The starting design was a 70-residue minibinder against a universal stress protein from Gammaproteobacteria.

Target sequence: MDKILVPVDGSDQSAKAAQWASRLAAQLGASLTLLHVHHVPGSEALGLNSLERSEIDQIERRIAGPSFAKARALMDSSVNAETLVGIGEPADEIVALAKKHGATLIVMGTRGQSLAREILLGSVSEKVIRHAHCAVTVVR

Starting design: MDAEEALEEALRRRRKYGKTDPSFDFRFRIKSPNGDVFLYLPPPDRRSDPAGDDVLRKIIYSILALVVEE

A model of the two together, with the target as the first chain:
């Protein structure tokens, strides 16, 4: 079964990527998972081992939820997407979770909501392309 | 050469050269009236053989069909 993973960060670009991926998922008969990675730089990630469950739940609800909702608002309504939250460096988490969940395709937007201008491939997407075990599609 | 022949040649070259040249990558730009789609294939692993490319073919042909519908 084909499995499509779509990283979302609350940007219009990531929501458009989810929309495009939902149309492809319907055509392939593939499952679709929305992934939000809460960015924690590597040095700070070591401290997360002691986070309480309630702190993790708040991150999931307060931060990841709006990103998922924005993507779902544009997606094909016939596609029932699962959701997944990662915590850490975005590119590392995307690659690791794509492999763990058996993704056959990763679909990404051209860039997030950073102040960085065009950059057809952001540093996250470039690292994902370089290290992913599966194909990566970038949509505009 | 048609798109299907070009795809099969690209997959063959990926299998033959992609395992031994770490700089070898496959990037496809698929033109669409509503915006181009860029597809990046991973390097083949040791278990990849000609039949093992079926997942990649299915994905590529589905993308092509999707952009044609637009």
């Amino acid at each position: 079964m084909d499995k499509i993973l779509v990283p979302v960060d609350g940007s219009d670009q990531s929501a458009k990527a989810a929309q495009w991926a939902s149309r492809l998922a319907a055509q392939l008969g593939a499952s679709l998972t929305l992934l939000h990675v809460h960015h924690v730089p590597g040095s700070e990630a070591l401290g997360l081992n002691s986070l309480e469950r309630s702190e993790i739940d708040q991150i999931e609800r307060r931060i990841a939820g709006p990103s998922f909702a924005k993507a779902r608002a544009l997606m094909d309504s016939s596609v029932n997407a699962e959701t997944l939250v990662g915590i850490g460096e975005p590119a590392d988490e995307i690659v690791a979770l794509a492999k763990k969940h058996g993704a056959t395709l990763i679909v990404m937007g051209t860039r997030g909501q950073s102040l960085a201008r065009e950059i057809l491939l952001g540093s996250v997407s470039e690292k994902v392309i370089r290290h992913a075990h599966c194909a990566v599609t970038v949509v505009r | 050469m048609d798109a299907e022949e070009a795809l099969e040649e690209a997959l063959r070259r990926r299998r033959k050269y992609g395992k031994t040249d770490p700089s070898f990558d496959f990037r496809f730009r698929i033109k669409s009236p509503n915006g181009d789609v860029f597809l990046y294939l991973p390097p083949p692993d040791r278990r990849s053989d000609p039949a093992g490319d079926d997942v990649l073919r299915k994905i590529i042909y589905s993308i092509l069909a999707l952009v044609v519908e637009e």

All structures and outcomes were computed rather than measured, with changes in predicted binding reflecting how a structure prediction model scored each interface.

The binder's second strand ran alongside a target strand, with F38 and Y40 forming backbone hydrogen bonds to target V138 and V136. Binder V37 rested against target W20 and V139. From the binder's second helix, V55, I59, S62, I63 and L66 covered a largely hydrophobic surface that included target W20, L24, L28, T104 and L105. Salt bridges joined binder K58 to target D2 and binder E70 to target R23. All substitutions below were made in the binder.

## Candidate 1: P42S

P42S, in the loop after the second strand, was inferior to the starting design by the score. Proline had rested against target H133, C134 and A135. Serine formed a hydrogen bond to the backbone of target H133 but stayed packed only against C134, suggesting that the bond did not repay the lost fit of the ring.

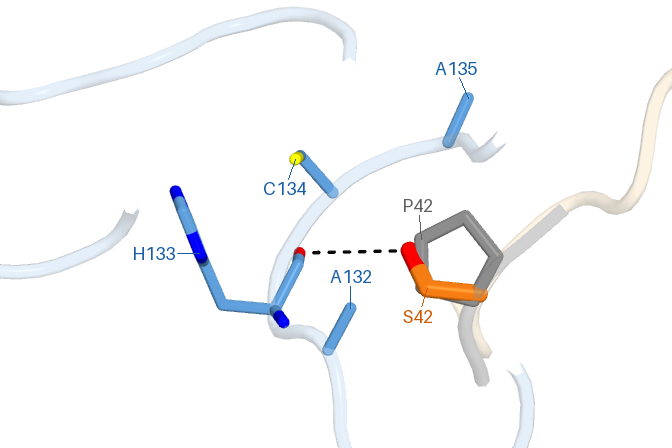
P42S beside target H133, C134 and A135, with the old side chain gray, the new one orange and target residues blue. In every panel, a dashed line is a polar contact in that particular model; the text goes by what most predictions agree on, which may be fewer bonds.

## Candidate 2: D36M, S62D

Combining D36M in a loop with S62D in the second helix gave a far inferior score. The binder could not be placed reliably, so its new contacts were unknown. S62 had lain against target L28, where a carboxylate may be costly, but neither substitution was tested alone.

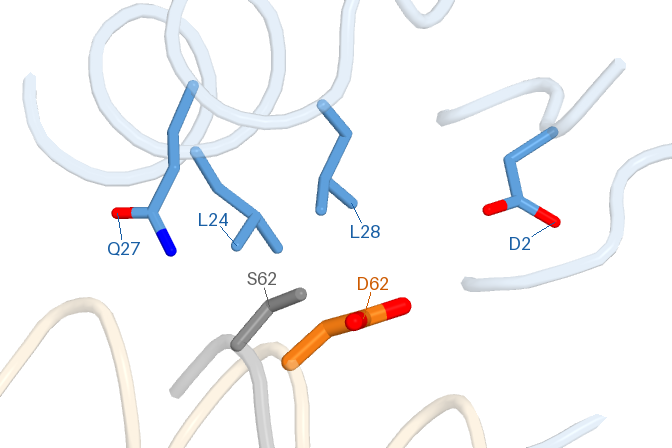
S62D near target D2, L24, Q27 and L28.

## Candidate 3: D36E, I59V

The candidate carrying D36E and I59V scored as inferior to the start. Binder E36 gained a backbone hydrogen bond and a salt bridge with target R140, while the shorter V59 still met target L105. However, binder V37 lost its packing against target V139, as did binder K58 against target D2. These losses may have outweighed the polar gains.

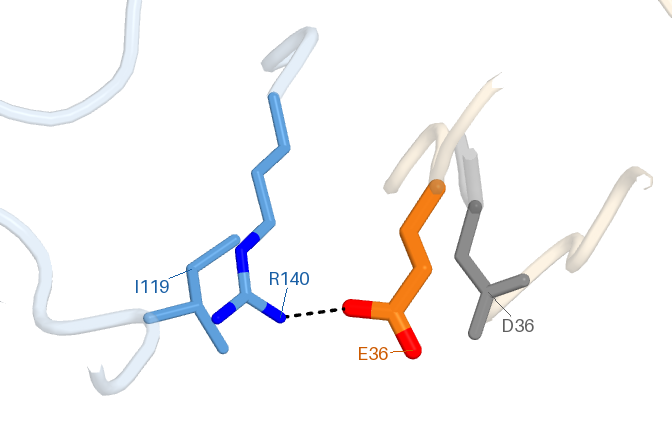
D36E with target I119 and R140.

## Candidate 4: L39A, K58G, A65F

L39A in the second strand, with K58G and A65F in the second helix, was far inferior by the score. No dependable binding arrangement emerged. Binder L39 and A65 had only grazed the target, whereas K58 had engaged target D2 and L28. Glycine removed that side chain and may have loosened the helix, although the bulky new phenylalanine could also have interfered.

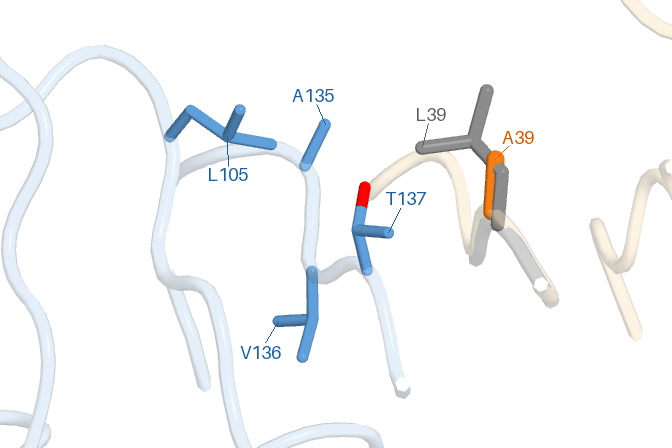
L39A near target L105, A135, V136 and T137.

## Candidate 5: P42M, S62T

The score for P42M with S62T was far inferior to that of the start. The model left the binder's placement uncertain. Methionine replaced the rigid ring beside target H133 to A135, and threonine put a branched side chain into the helix where serine had met target L28. Either could have disturbed the fit.

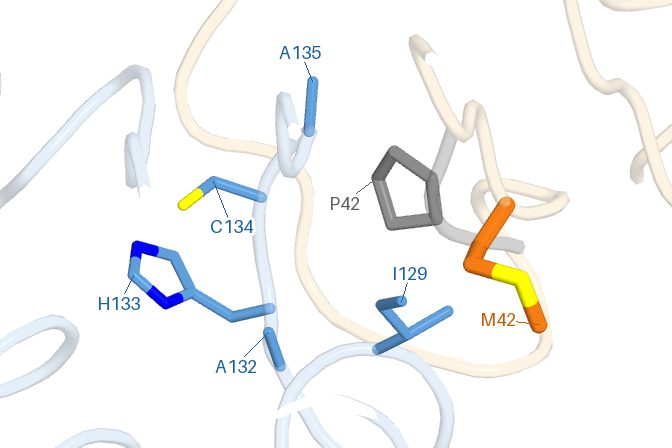
P42M with target I129, H133, C134 and A135.

## Candidate 6: L39A

On its own, L39A scored about level with the start and was not retained. Alanine kept only glancing contact with target V136 and T137. Binder D36 gained a backbone hydrogen bond to target R140, while binder V37, V55 and K58 lost some packing. The large drop in candidate 4 therefore probably involved K58G, A65F or both.

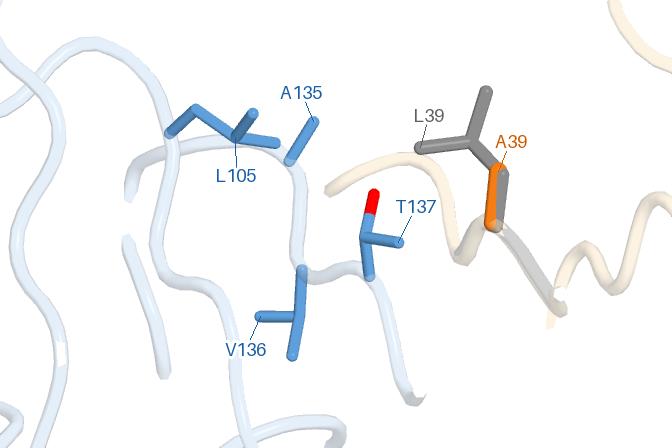
L39A beside target L105 and the strand residues A135 to T137.

## Candidate 7: P42R, L66T

Together, P42R and L66T proved far inferior by the score. The predicted complex was too uncertain to assign contacts. Binder L66 had covered target W20, R23 and L24, a patch that smaller, more polar threonine would probably suit less well. Every candidate replacing P42 had also fared worse, so both substitutions were plausible causes.

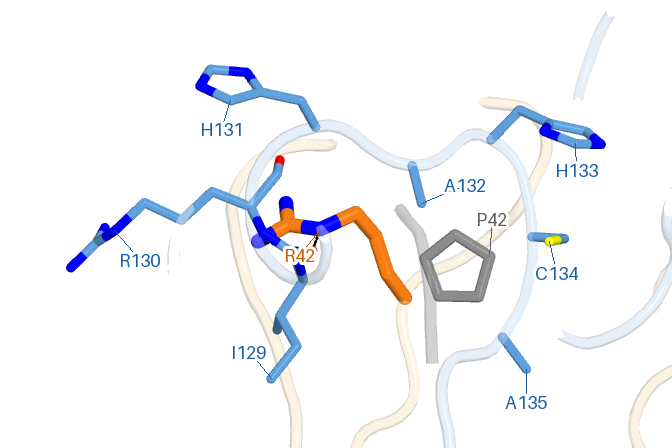
P42R beside the target segment from I129 to A135.

## Candidate 8: L39V, K58R

L39V with K58R was superior by the score, and this became the best design so far. Binder V39 lightly brushed target A135 to T137, and R58 preserved the salt bridge to target D2 and the contact with target L28. Such similar contacts did not explain the gain. Valine's preference for strands or arginine's longer reach might have helped.

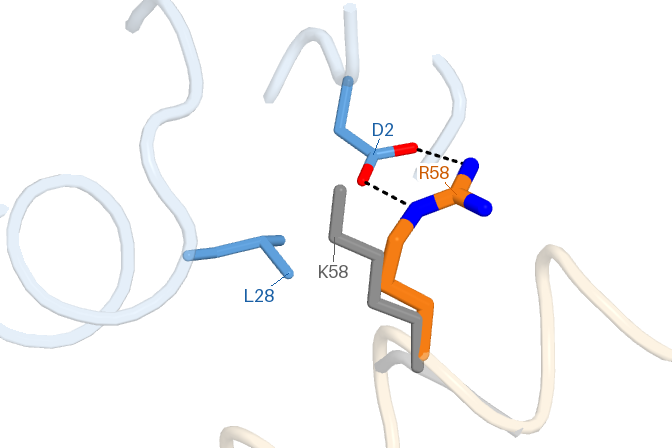
K58R with target D2 and L28.

## Candidate 9: D25P, F38T, S62G

Adding D25P, F38T and S62G gave a score superior to that of candidate 8, and all three were carried forward. In a binder loop, P25 settled against target I129, where aspartate had made no lasting contact, and neighboring F24 met target R130. Binder T38 gave up phenylalanine's contact with target I119 but kept the backbone bond to target V138, while G62 only skimmed target L24, Q27 and L28. The new nonpolar loop contact may have contributed, but its effect was not isolated.

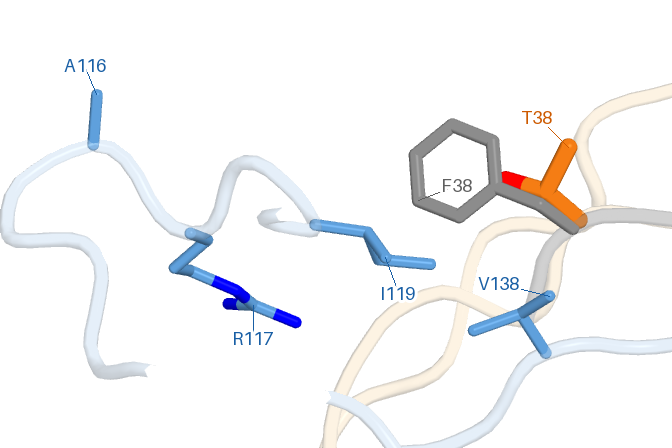
F38T near target A116, R117, I119 and V138.

## Candidate 10: F24W, R58D, E69D

With F24W, R58D and E69D, the score was essentially unchanged, and candidate 9 remained the best design so far. Binder W24 lost the contact with target R130, and D69, like the glutamate before it, scarcely reached target Q27. Binder D58 replaced the salt bridge with a negative charge close to target D2. Tolerance of this reversal suggested that the bridge was not essential.

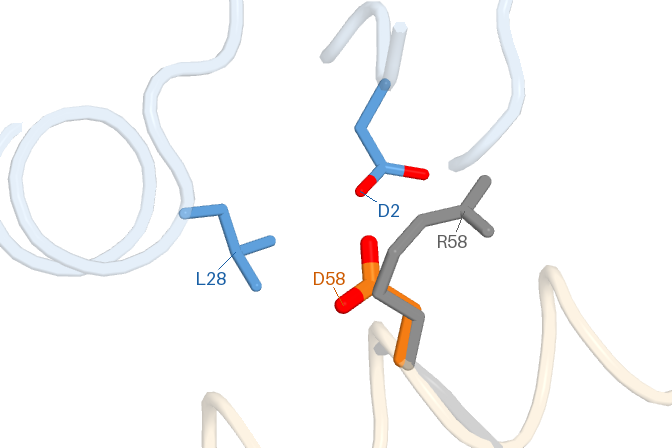
R58D with target D2 and L28.

## Candidate 11: T38V, Y40L, L66I

The combination of T38V, Y40L and L66I was inferior by the score. Both backbone bonds between the strands survived. Binder V38 reached target I119, and I66 added contact with target Q27 and a backbone hydrogen bond to target R23, while L40 lost tyrosine's packing against target V138. The mostly added contacts did not account for the decline, though isoleucine generally suits a helix less well than leucine.

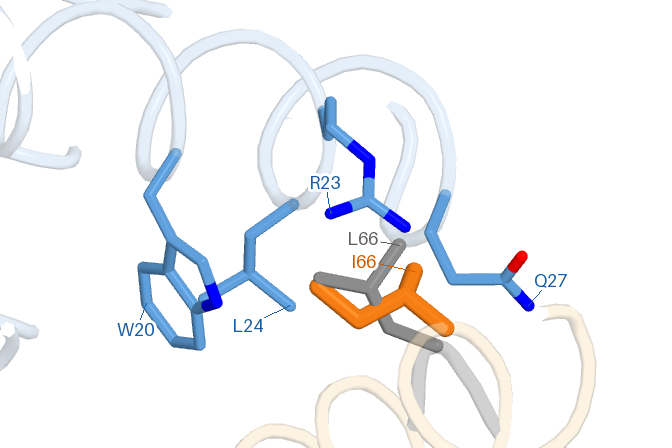
L66I among target W20, R23, L24 and Q27.

## Candidate 12: N34K, Y40W, Y61L

N34K, Y40W and Y61L scored on a par with candidate 9 and were not kept. Like tyrosine, binder W40 lay against target I129 and V138 and bonded through its backbone to target V136, so the larger ring found no new partner. Binder positions 34 and 61 made no persistent target contact before or after.

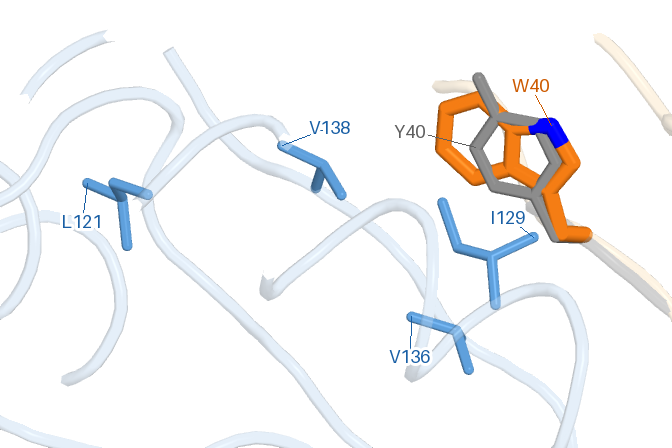
Y40W with target L121, I129, V136 and V138.

## Candidate 13: Y40A

The single substitution Y40A was far superior by the score and produced the new best design so far. Alanine lost the packing against target V138 but kept the contact with target I129 and the backbone bond to target V136. On the binder's first strand, R27 gained a salt bridge with target E126, although it also approached the positively charged target R130, which binder F24 no longer contacted.

Neither leucine nor tryptophan at position 40 had brought a gain, albeit alongside other substitutions. A very small side chain may have let the binder's strands settle more favorably against the target helix.

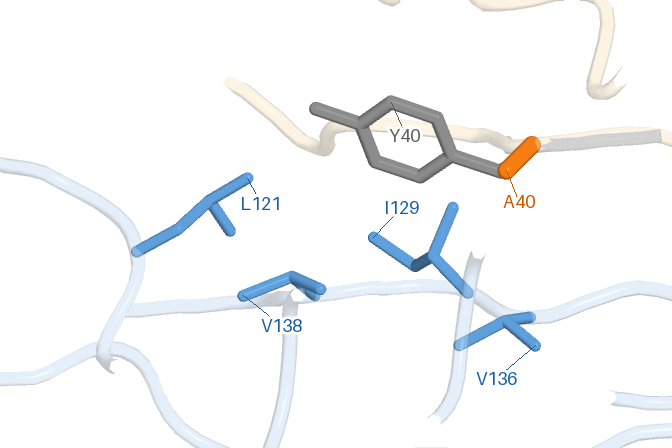
Y40A with target L121, I129, V136 and V138.

## Candidate 14: G18I, D36G, Y61L

Against candidate 13, the set of G18I, D36G and Y61L scored as inferior. Binder positions 18 and 61 stayed off the interface, and position 36 remained at its fringe. Binder R27 gained packing with target I129 and T38 a hydrogen bond to target R140, but binder R29 also came near that arginine. Charge repulsion or a more flexible loop could have offset the gains.

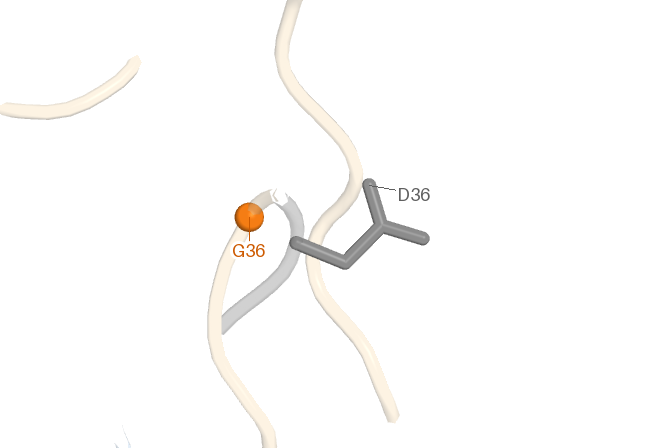
D36G, with no target residue near enough to be drawn.

## Candidate 15: R46I

R46I left the score about the same and was not adopted. Neither arginine nor isoleucine at this loop position held a contact with the target, which probably explained why exchanging a charge for a hydrophobic group mattered so little.

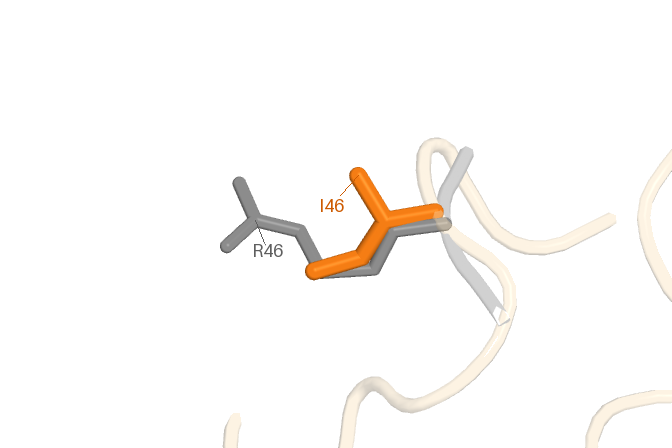
R46I, with no target residue within drawing range.

## Candidate 16: N34E, P50A

The pair N34E and P50A was comparable by the score to candidate 13, which stayed the best design so far. Binder E34, in a loop, made marginal contact with target R23 but formed no salt bridge despite the opposite charges. Position 50 in the binder's second helix did not engage the target as either residue.

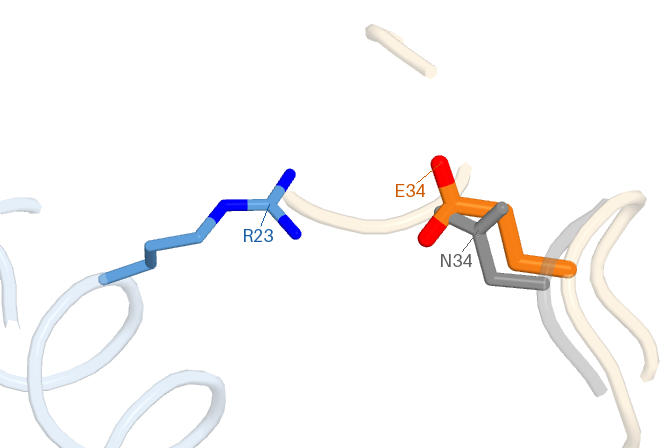
N34E near target R23.

## Candidate 17: R27M, N34Q, V55I

Introducing R27M, N34Q and V55I made the design far inferior by the score. Binder M27 lay against target I129 but could not maintain the salt bridge to target E126. Binder Q34 remained out of contact, and I55 met target T104 as valine had. Loss of the bridge was the likeliest cause, although R27M was not tested alone.

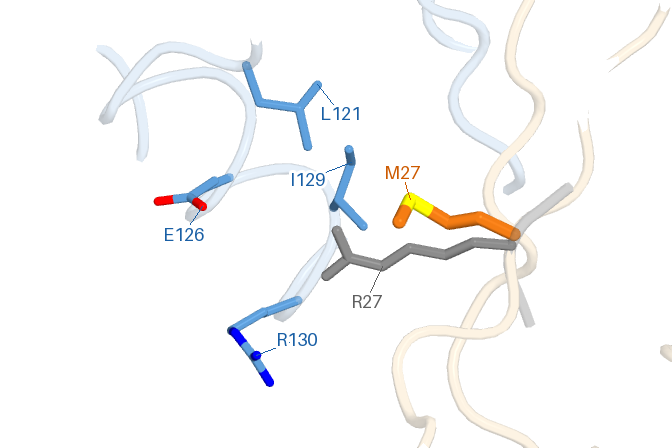
R27M with target L121, E126, I129 and R130.

## The final design and what the target favored

Candidate 13 was the best overall, far superior to the start by the score and with a confidently predicted interface. It carried D25P, F38T, L39V, Y40A, K58R and S62G.

Final design: MDAEEALEEALRRRRKYGKTDPSFPFRFRIKSPNGDVTVALPPPDRRSDPAGDDVLRRIIYGILALVVEE

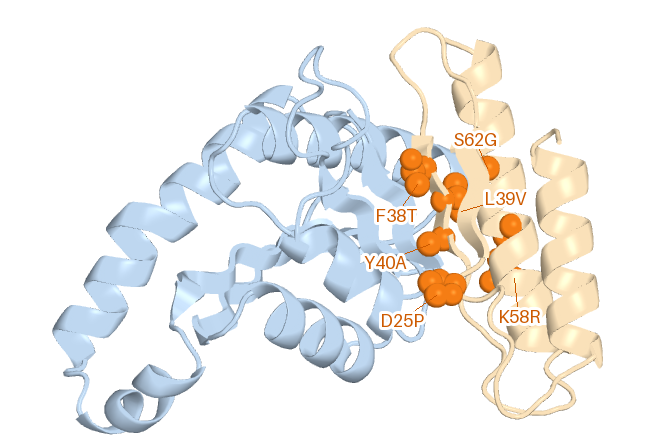
The final complex, with the target pale blue, the binder pale orange and side chains that differ from the start as orange spheres.

The predictions favored a binder strand paired through its backbone at positions 38 and 40 with target V138 and V136. Threonine sufficed at 38, and small alanine at 40 gave the only gain traced to a single substitution. Binder V37 and V39 supplied compact nonpolar packing along the target strand, with P42 against target H133 to A135. Nearby, the favored arrangement placed binder P25 on target I129 and a long, positive side chain at binder position 27 opposite target E126.

On the binder's second helix, the best design kept aliphatic residues: V55 and I59 against target T104 and L105, and I63 and L66 against target W20 and L24. Binder R58 and E70 paired with target D2 and R23, although the charge at 58 appeared dispensable.

The predictions argued against replacing binder P42 or keeping a bulky residue at 40. Less certainly, because the substitutions came in groups, they disfavored removing R27, placing aspartate or threonine at 62, placing glycine at 58, and replacing I59 or L66. Extra hydrogen bonds or contacts did not by themselves ensure better predicted binding.